The target is a CheW-like domain-containing protein from Crocosphaera.

Target sequence: MSTTETSSLSRLEELLPQLFETPQIQGEPYLRCQLTPEINGLVSMEFVRESLLVPGEQVTFLPNMSSFVMGLITSRDRVFFVIDLPHLLGLTSPCPLLQTYQMIVIRTSSLMSQTNNKELFLGLAVPRIQGVIRVISEERETPQKDLPESLLPFIQETLKEGDNTLPILNLINIVQKVAEN

Starting nanobody (VHH), numbered sequentially along the chain: QVQLQQSGGGLVQAGGSLRLSCAASGRTDIVFRVGWFRQAPGKEREFVGGINLLLNKTTYADSVRGRFTISRDDAKATVYLQMNSLKPEDTAVYYCATPIGLGKDWSVSAFDIWGQGTQVTVSS

In silico complex, binder last:
């Protein structure tokens, strides 16, 4: 049963027209998501195929995989791995039980600068997809040491958002961790 | 379900070349890496080389490095093993394989789905 905070897909769909309606809007679009109650992160919209709100029971567990691999899901005609993103980043223990997952589906071929004939996808499960923000070059900063050490290898750049530091996630390094583990 | 169909192979004189093919069918969207293995008579199956399709990265056993090359044709869902400068010691049944899952372990036990095997015979 869905309510006002229920569908990450519905929320993303509400925000997408803003990305395409006003040519005066400056900056590159990023998907803002919660990683922990204390830490949020940014994922480049360039690599986001879609977002999904998925009942936990639809993720098919696979044995003998790294603890951050939750299993497989079928979406339409595609099957892809579901990754516990906060756990992969070393921020949380494995997520033991969710009634629903908010999932960012990323396309990997363009990330890795590879051939375009086969697109492989990964689903990045996060506690909450929060919306889209636009980031201009002047707002970007070199990664700071005020974030957990485990997260640092996966940060491309950071922003200040009030008193908080907001990491732009390095999706290439995330894909490498998934592929090698 | 993923199935791997092999083709190529045969008899060749030492110094010659062959190309083996490994075509995947079924759920190829979960085929993230492919390994090539070989088994000579009376020996255990051994790793020859592999490709990680997410990273587009190849790895080779020392015995074949510089002589064998792995490539891919994503439109045909096919991985190739190009074998050059073949030696009699390369005589074996060659297999391609893919794991159910992710990782970087190239040991035989890490692979779940196997092609049917292709004989390569290198005469002196």
């Amino acid at each position: 049963m869905s309510t006002t905070e229920t569908s990450s897909l519905s929320r993303l769909e509400e925000l997408l027209p803003q990305l395409f309606e006003t040519p005066q809007i400056q900056g590159e679009p990023y998907l803002r998501c919660q990683l922990t109650p204390e830490i949020n992160g940014l994922v480049s919209m360039e690599f986001v195929r879609e977002s999904l709100l998925v009942p936990g029971e639809q993720v098919t567990f696979l044995p003998n995989m790294s603890s951050f691999v939750m299993g497989l899901i079928t979406s339409r005609d595609r099957v892809f791995f579901v990754i516990d993103l906060p756990h992969l980043l070393g921020l949380t223990s494995p997520c033991p039980l969710l009634q629903t997952y908010q999932m960012i589906v990323i396309r990997t071929s363009s990330l890795m600068s590879q051939t375009n004939n086969k697109e492989l996808f990964l689903g990045l499960a996060v506690p909450r997809i929060q919306g889209v923000i636009r980031v201009i070059s002047e707002e970007r900063e070199t990664p700071q040491k005020d974030l957990p050490e485990s997260l640092l290898p996966f940060i491309q750049e950071t922003l200040k958002e009030g008193d908080n530091t907001l990491p732009i996630l390095n999706l290439i390094n995330i894909v490498q961790k998934v592929a090698e583990n | 379900q993923v199935q791997l169909q092999q083709s190529g192979g045969g008899l060749v004189q030492a110094g010659g070349s062959l190309r083996l093919s490994c075509a995947a069918s079924g759920r190829t969207d979960i085929v993230f890496r492919v390994g090539w293995f070989r088994q000579a008579p009376g020996k255990e199956r051994e790793f020859v080389g592999g490709i990680n399709l997410l990273l587009n990265k190849t790895t080779y056993a020392d015995s074949v490095r510089g002589r064998f090359t792995i490539s891919r044709d994503d439109a045909k869902a096919t991985v190739y093993l190009q074998m050059n400068s073949l030696k009699p010691e390369d005589t074996a049944v060659y297999y391609c394989a893919t794991p159910i899952g992710l990782g970087k372990d190239w040991s035989v036990s890490a692979f779940d789905i196997w092609g049917q095997g292709t004989q390569v015979t290198v005469s002196s």

All structures and binding effects described here were computed, not measured.

Compared with the starting design, the variant carrying L55M+L102Y showed a large loss of predicted affinity. In CDR2, L55 had rested against the target's helical Q176, A179 and E180, while L102 in CDR3 had lain against the target's M65 and F81. The variant could not be placed reliably, and with two leucines changed at once, neither substitution could be singled out.

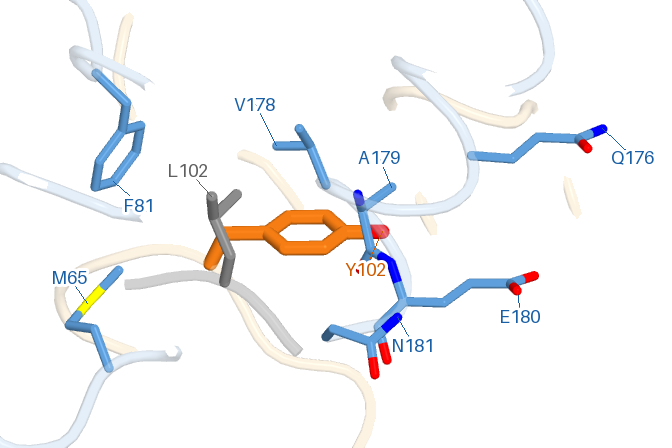
L102Y overlaid on the earlier pose, with the old side chain gray, the new one orange, and target residues including M65, F81 and V178 blue. In every panel, a dashed line is a polar contact in that particular model; the text goes by what most predictions agree on, which may be fewer bonds.

The N56D substitution reduced predicted affinity. N56 in CDR2 had leaned against the target's Q114, and the aspartate variant had no dependable binding mode. The two side chains are nearly the same shape, so the likely cause was the added negative charge or the missing amide.

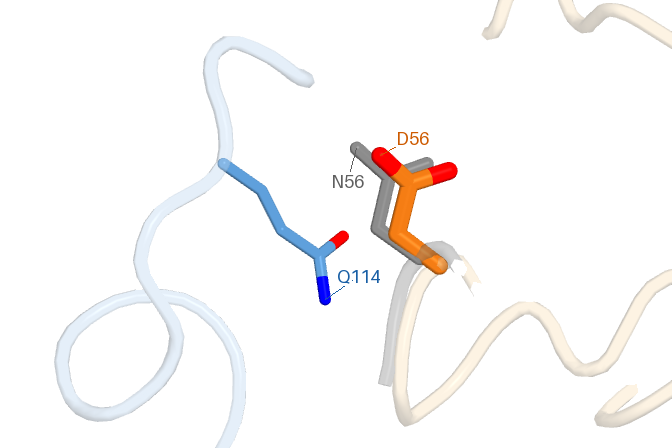
N56D beside target Q114.

Next came L53F, and the resulting nanobody was predicted to bind about as tightly as the incumbent. L53 in CDR2 had only grazed the target's K118. Phenylalanine made fuller contact with that lysine, and its backbone hydrogen-bonded to target Q114. Elsewhere, binder D74 reached target N116, while binder L55 lost target E180. These changes apparently brought no net benefit, and leucine stayed.

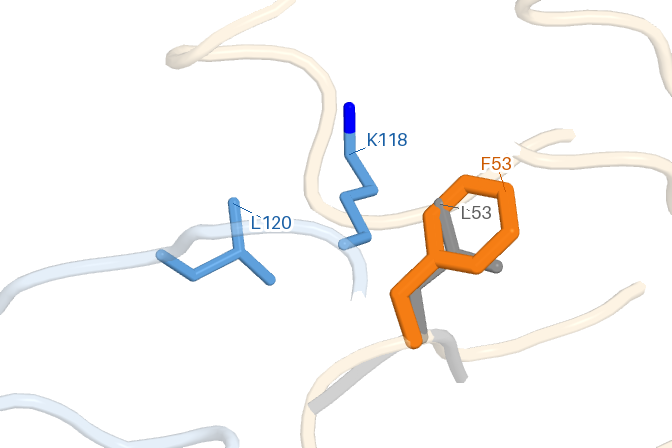
L53F with target K118 and L120.

When R27S+L102P was put into the binder, predicted affinity rose, and this variant became the incumbent. In CDR1, serine gave up the arginine's contact with target V79 and found no steady partner, but nearby binder D29 gained a salt bridge to target R78. In CDR3, proline kept target F81 and exchanged M65 for the helical V178 and A179. Either the new ion pair or the shifted hydrophobic contact could have helped, and the credit could not be divided.

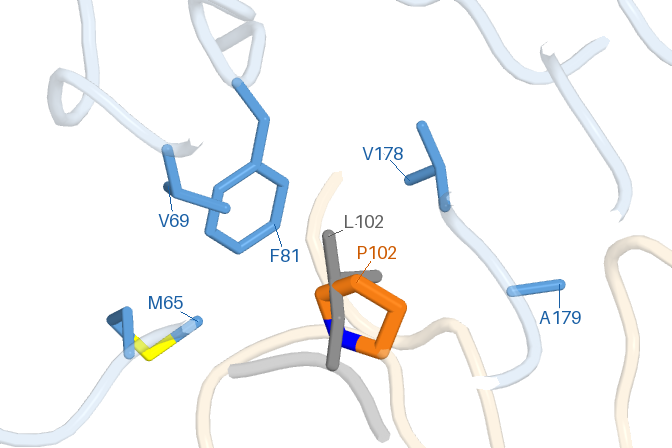
L102P among target M65, V69, F81, V178 and A179.

For T28N+G101Y, the prediction was strongly unfavorable. T28 in CDR1 had hydrogen-bonded to target K118, and G101 in CDR3 had just brushed target M65 and F81. No trustworthy complex emerged. A disrupted hydrogen bond and a bulky ring in place of a flexible glycine were both plausible causes.

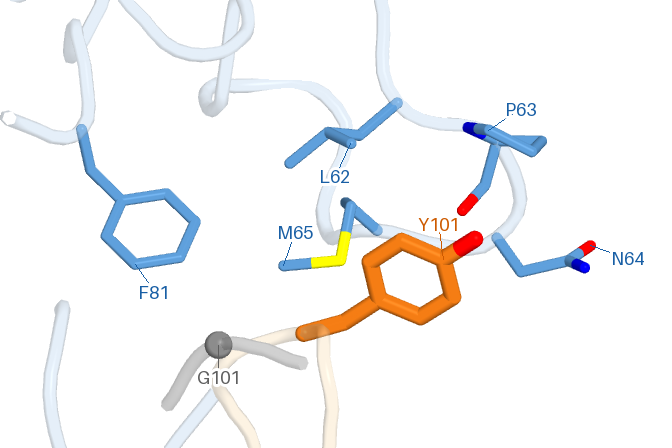
G101Y superposed on the earlier pose, near target L62, P63, N64, M65 and F81.

With G103T engineered in, the binder was modelled as a much looser partner. G103 in CDR3 had made a main-chain hydrogen bond with the backbone of target A179, whereas threonine only skimmed target A179 and N181. Binder R33 picked up a bond to the A179 backbone, but binder P102 lost its contact with that alanine and framework R72 lost target N117. A β-branched residue probably could not adopt the conformation that glycine had allowed.

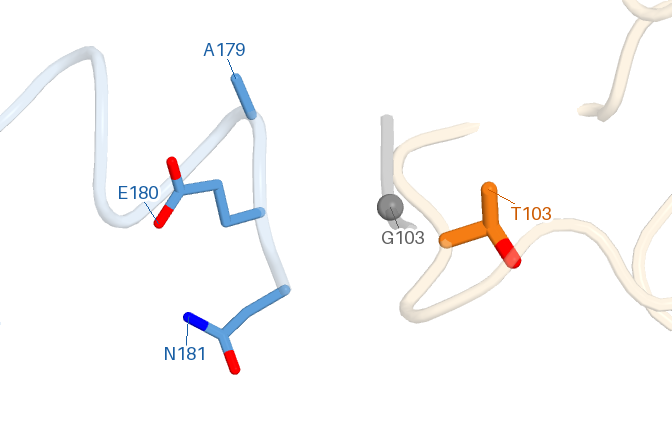
G103T next to target A179, E180 and N181.

Relative to the incumbent, the binder carrying I30M showed a steep drop in computed affinity. I30 in CDR1 had sat on a hydrophobic patch formed by the target's strand residues L72, V79 and F81. The variant's placement was uncertain. Methionine is also nonpolar, which suggested that the patch needed isoleucine's compact, branched shape as well as its hydrophobicity.

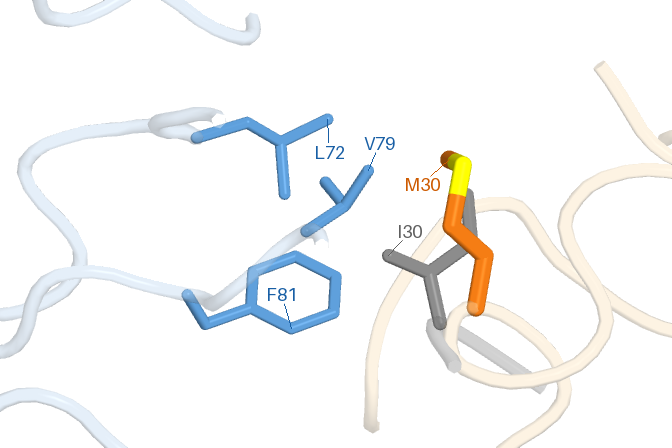
I30M laid onto the earlier pose, with target L72, V79 and F81.

The P102I substitution enhanced predicted affinity and was carried forward. Isoleucine kept the contacts with target F81 and V178 but not A179, and binder G103 lost its backbone bond to that same alanine. The contacts alone therefore did not explain the gain, although a larger aliphatic side chain may have covered the hydrophobic surface better.

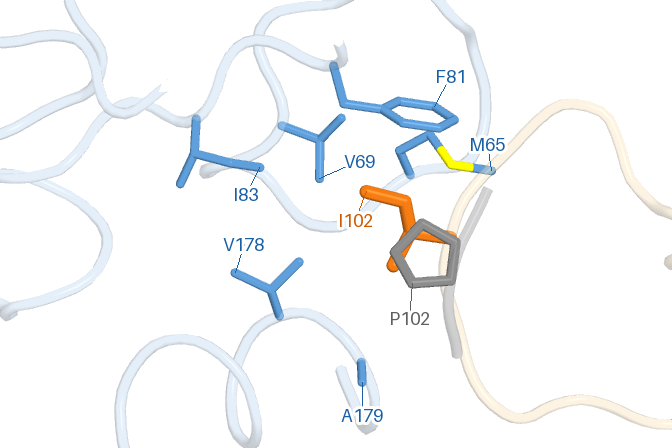
P102I among target M65, V69, F81, I83, V178 and A179.

The next variant was L53R+I102P, and it was predicted to be a looser binder than the incumbent. Where L53 had lightly touched target Q114 and L120, arginine lay against L120 and bonded to Q114 through its backbone. Proline retained target F81 and V178. Binder G103 regained its bond to target A179, and binder R72 gained one to Q114, but hydrogen bonds from binder T28 to target K118 and binder L55 to Q114 disappeared. Undoing the previous improvement could have accounted for the loss, leaving the arginine's own effect unknown.

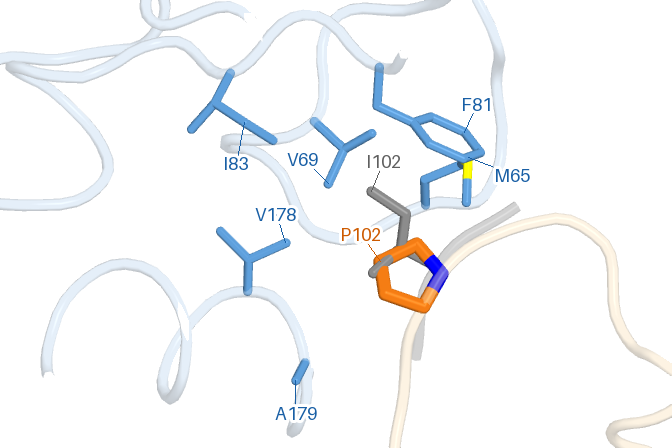
I102P with target residues including F81, V178 and A179.

When I102F was introduced, predicted affinity rose sharply, giving a new incumbent. Isoleucine had contacted target F81 and V178; phenylalanine held both and also reached V69, L122 and A179. The backbone bond between binder G103 and target A179 returned, although binder L55 lost its bond to target Q114. The ring appeared to fill a hydrophobic pocket between the target's strands and C-terminal helix that leucine, proline and isoleucine had only partly occupied.

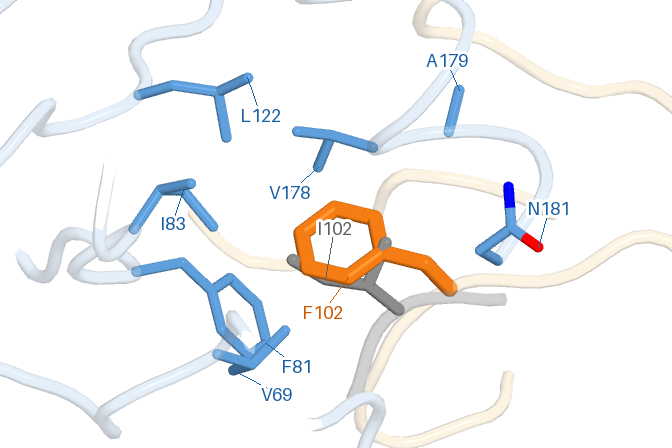
I102F among target V69, F81, I83, L122, V178 and A179.

L55S+F102N was computed to be highly unfavorable. It removed both the leucine lying along target Q176, A179 and E180 and the ring seated in the hydrophobic pocket, and no convincing binding mode remained. Small polar side chains would be poor replacements for that much nonpolar surface, though the share of each substitution was unresolved.

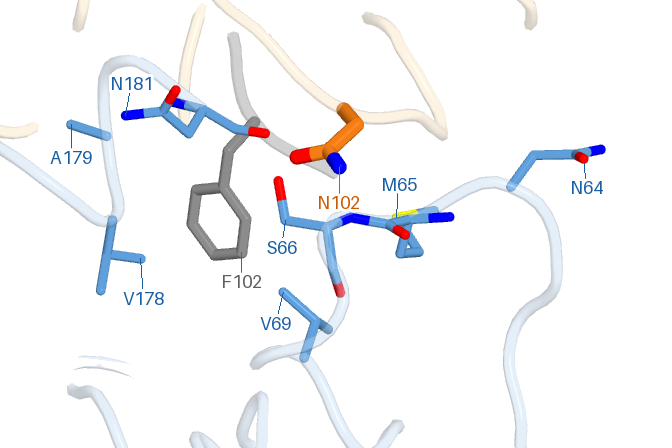
F102N overlaid on the earlier pose, near target M65, V69, V178 and A179.

Once D29E+G103P was built in, the target was predicted to find the binder a far looser partner. Binder D29 had formed the salt bridge to target R78, and binder G103 the backbone bond to target A179. The variant could not be positioned with any certainty. Glutamate moves the charge outward, while proline restricts the backbone and lacks an amide hydrogen, so either could have done harm.

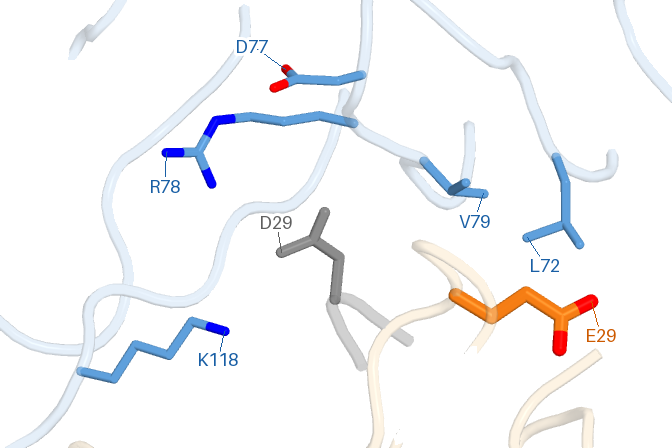
D29E superposed on the earlier pose, with target L72, D77, R78, V79 and K118.

Against the incumbent, the binder carrying G101M showed a large loss of modelled affinity. Glycine had made only glancing contact with target M65 and F81. Methionine settled against M65, as did binder F102, and binder D29 gained a bond to the backbone of target V79. However, framework R72 and D74 both let go of target N117, and D74 traded its bond to the target's K118 backbone for one to N116. The added side chain may have shifted the whole nanobody, gaining local contact at a cost elsewhere.

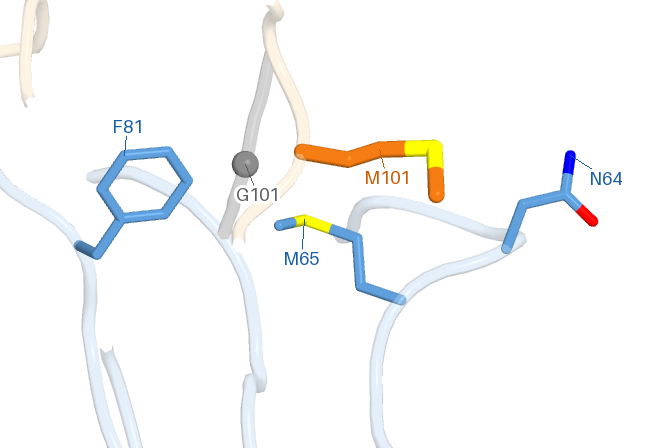
G101M beside target N64, M65 and F81.

The G103F substitution greatly reduced predicted affinity. The backbone bond to target A179 gave way to marginal contacts with target A179, E180 and N181. Binder F102 lost target V69 and L122, and binder L55 lost E180, which new interactions of binder D29 with target V79 and K118 did not offset. As with threonine, a side chain at 103 seemed to unseat its neighbor at 102.

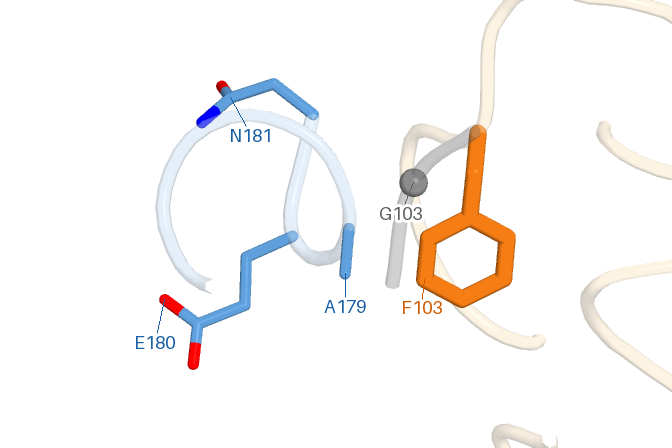
G103F alongside target A179, E180 and N181.

G103P+K104H was evaluated next, and the result was expected to bind much more loosely than the incumbent. These CDR3 positions had held the end of the target's helix, G103 at target A179 and K104 against target E180. The model gave no reliable arrangement for the variant. Earlier results at 103 made proline a likely culprit, but replacing a lysine beside an acidic residue could also have contributed.

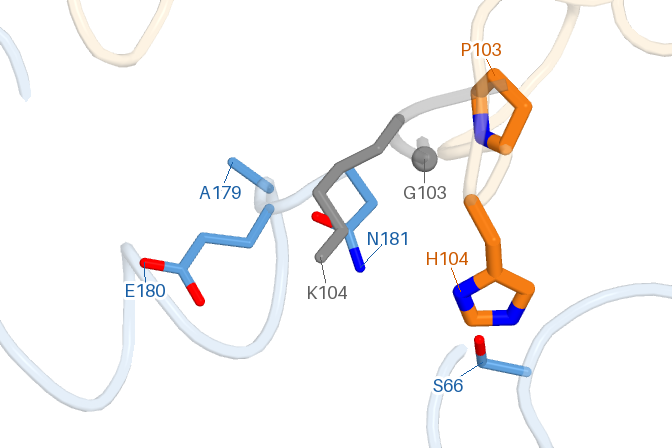
G103P+K104H with target S66, A179, E180 and N181.

When G101V went into the binder, predicted affinity fell steeply. Valine made firmer contact with target M65 than glycine had, and binder D29 gained contacts with target V79. Binder F102 picked up M65 but lost target L122, while binder N56 and R72 lost target Q114 and N117, respectively. Valine and methionine thus told a similar story, suggesting that position 101 needed glycine's small size or backbone freedom.

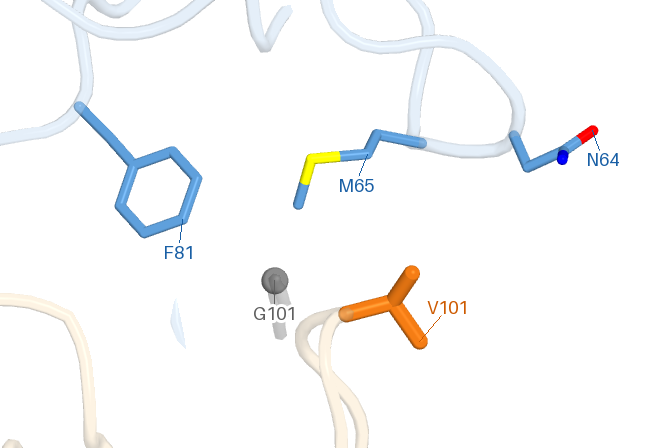
G101V near target N64, M65 and F81.

For D29E alone, the prediction was strongly unfavorable. Aspartate in CDR1 had paired with target R78, and the glutamate variant had no well-defined position on the target. Since the charge was unchanged, the extra methylene presumably spoiled the local geometry. This substitution was also enough to account for the loss with D29E+G103P, though that did not clear the proline.

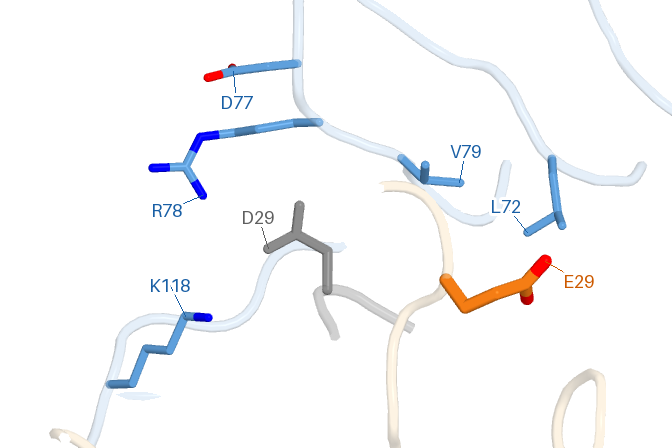
D29E laid onto the earlier pose, near target D77, R78, V79 and K118.

The best design overall differed from the start by R27S+L102F and was predicted to bind far better, with a confidently modelled interface.

Final sequence: QVQLQQSGGGLVQAGGSLRLSCAASGSTDIVFRVGWFRQAPGKEREFVGGINLLLNKTTYADSVRGRFTISRDDAKATVYLQMNSLKPEDTAVYYCATPIGFGKDWSVSAFDIWGQGTQVTVSS

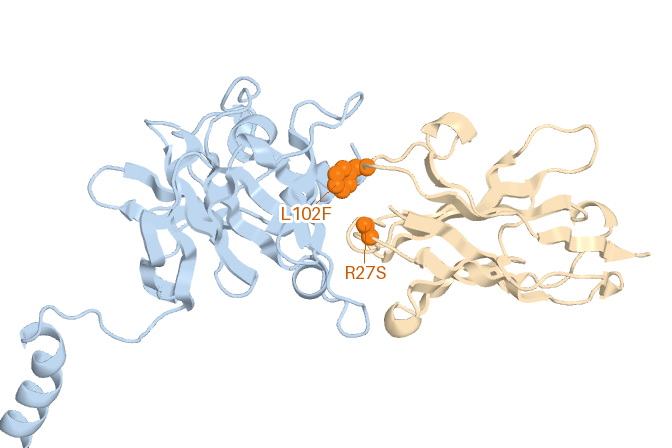
The whole final complex, with the target pale blue, the binder pale orange and the side chains of R27S+L102F as orange spheres.

For this target, the predictions favored above all a large hydrophobic side chain at binder position 102, with phenylalanine best among those tried for the pocket lined by target V69, F81, L122, V178 and A179. They favored glycine on both sides of it, at 101 and 103, the latter bringing its backbone up to target A179. In CDR1 they preferred aspartate at 29 opposite target R78 and isoleucine at 30 against target V79 and F81, while arginine at 27 was dispensable. In CDR2 they preferred neutral asparagine to aspartate at 56, and accepted leucine or phenylalanine at 53.

The rest of the modelled interface included hydrophobic binder F32 on target F81, L120 and L122, binder L54 and L55 along the target's helices, binder T28, R72 and D74 at the target's N117 and K118 loop, and binder K104 at target E180. None of these was varied alone, so their requirements were less certain. The predictions argued against side chains at 101 or 103, against making 55 and 102 small and polar together, and against assuming that a conservative substitution at 29 or 30 would be harmless.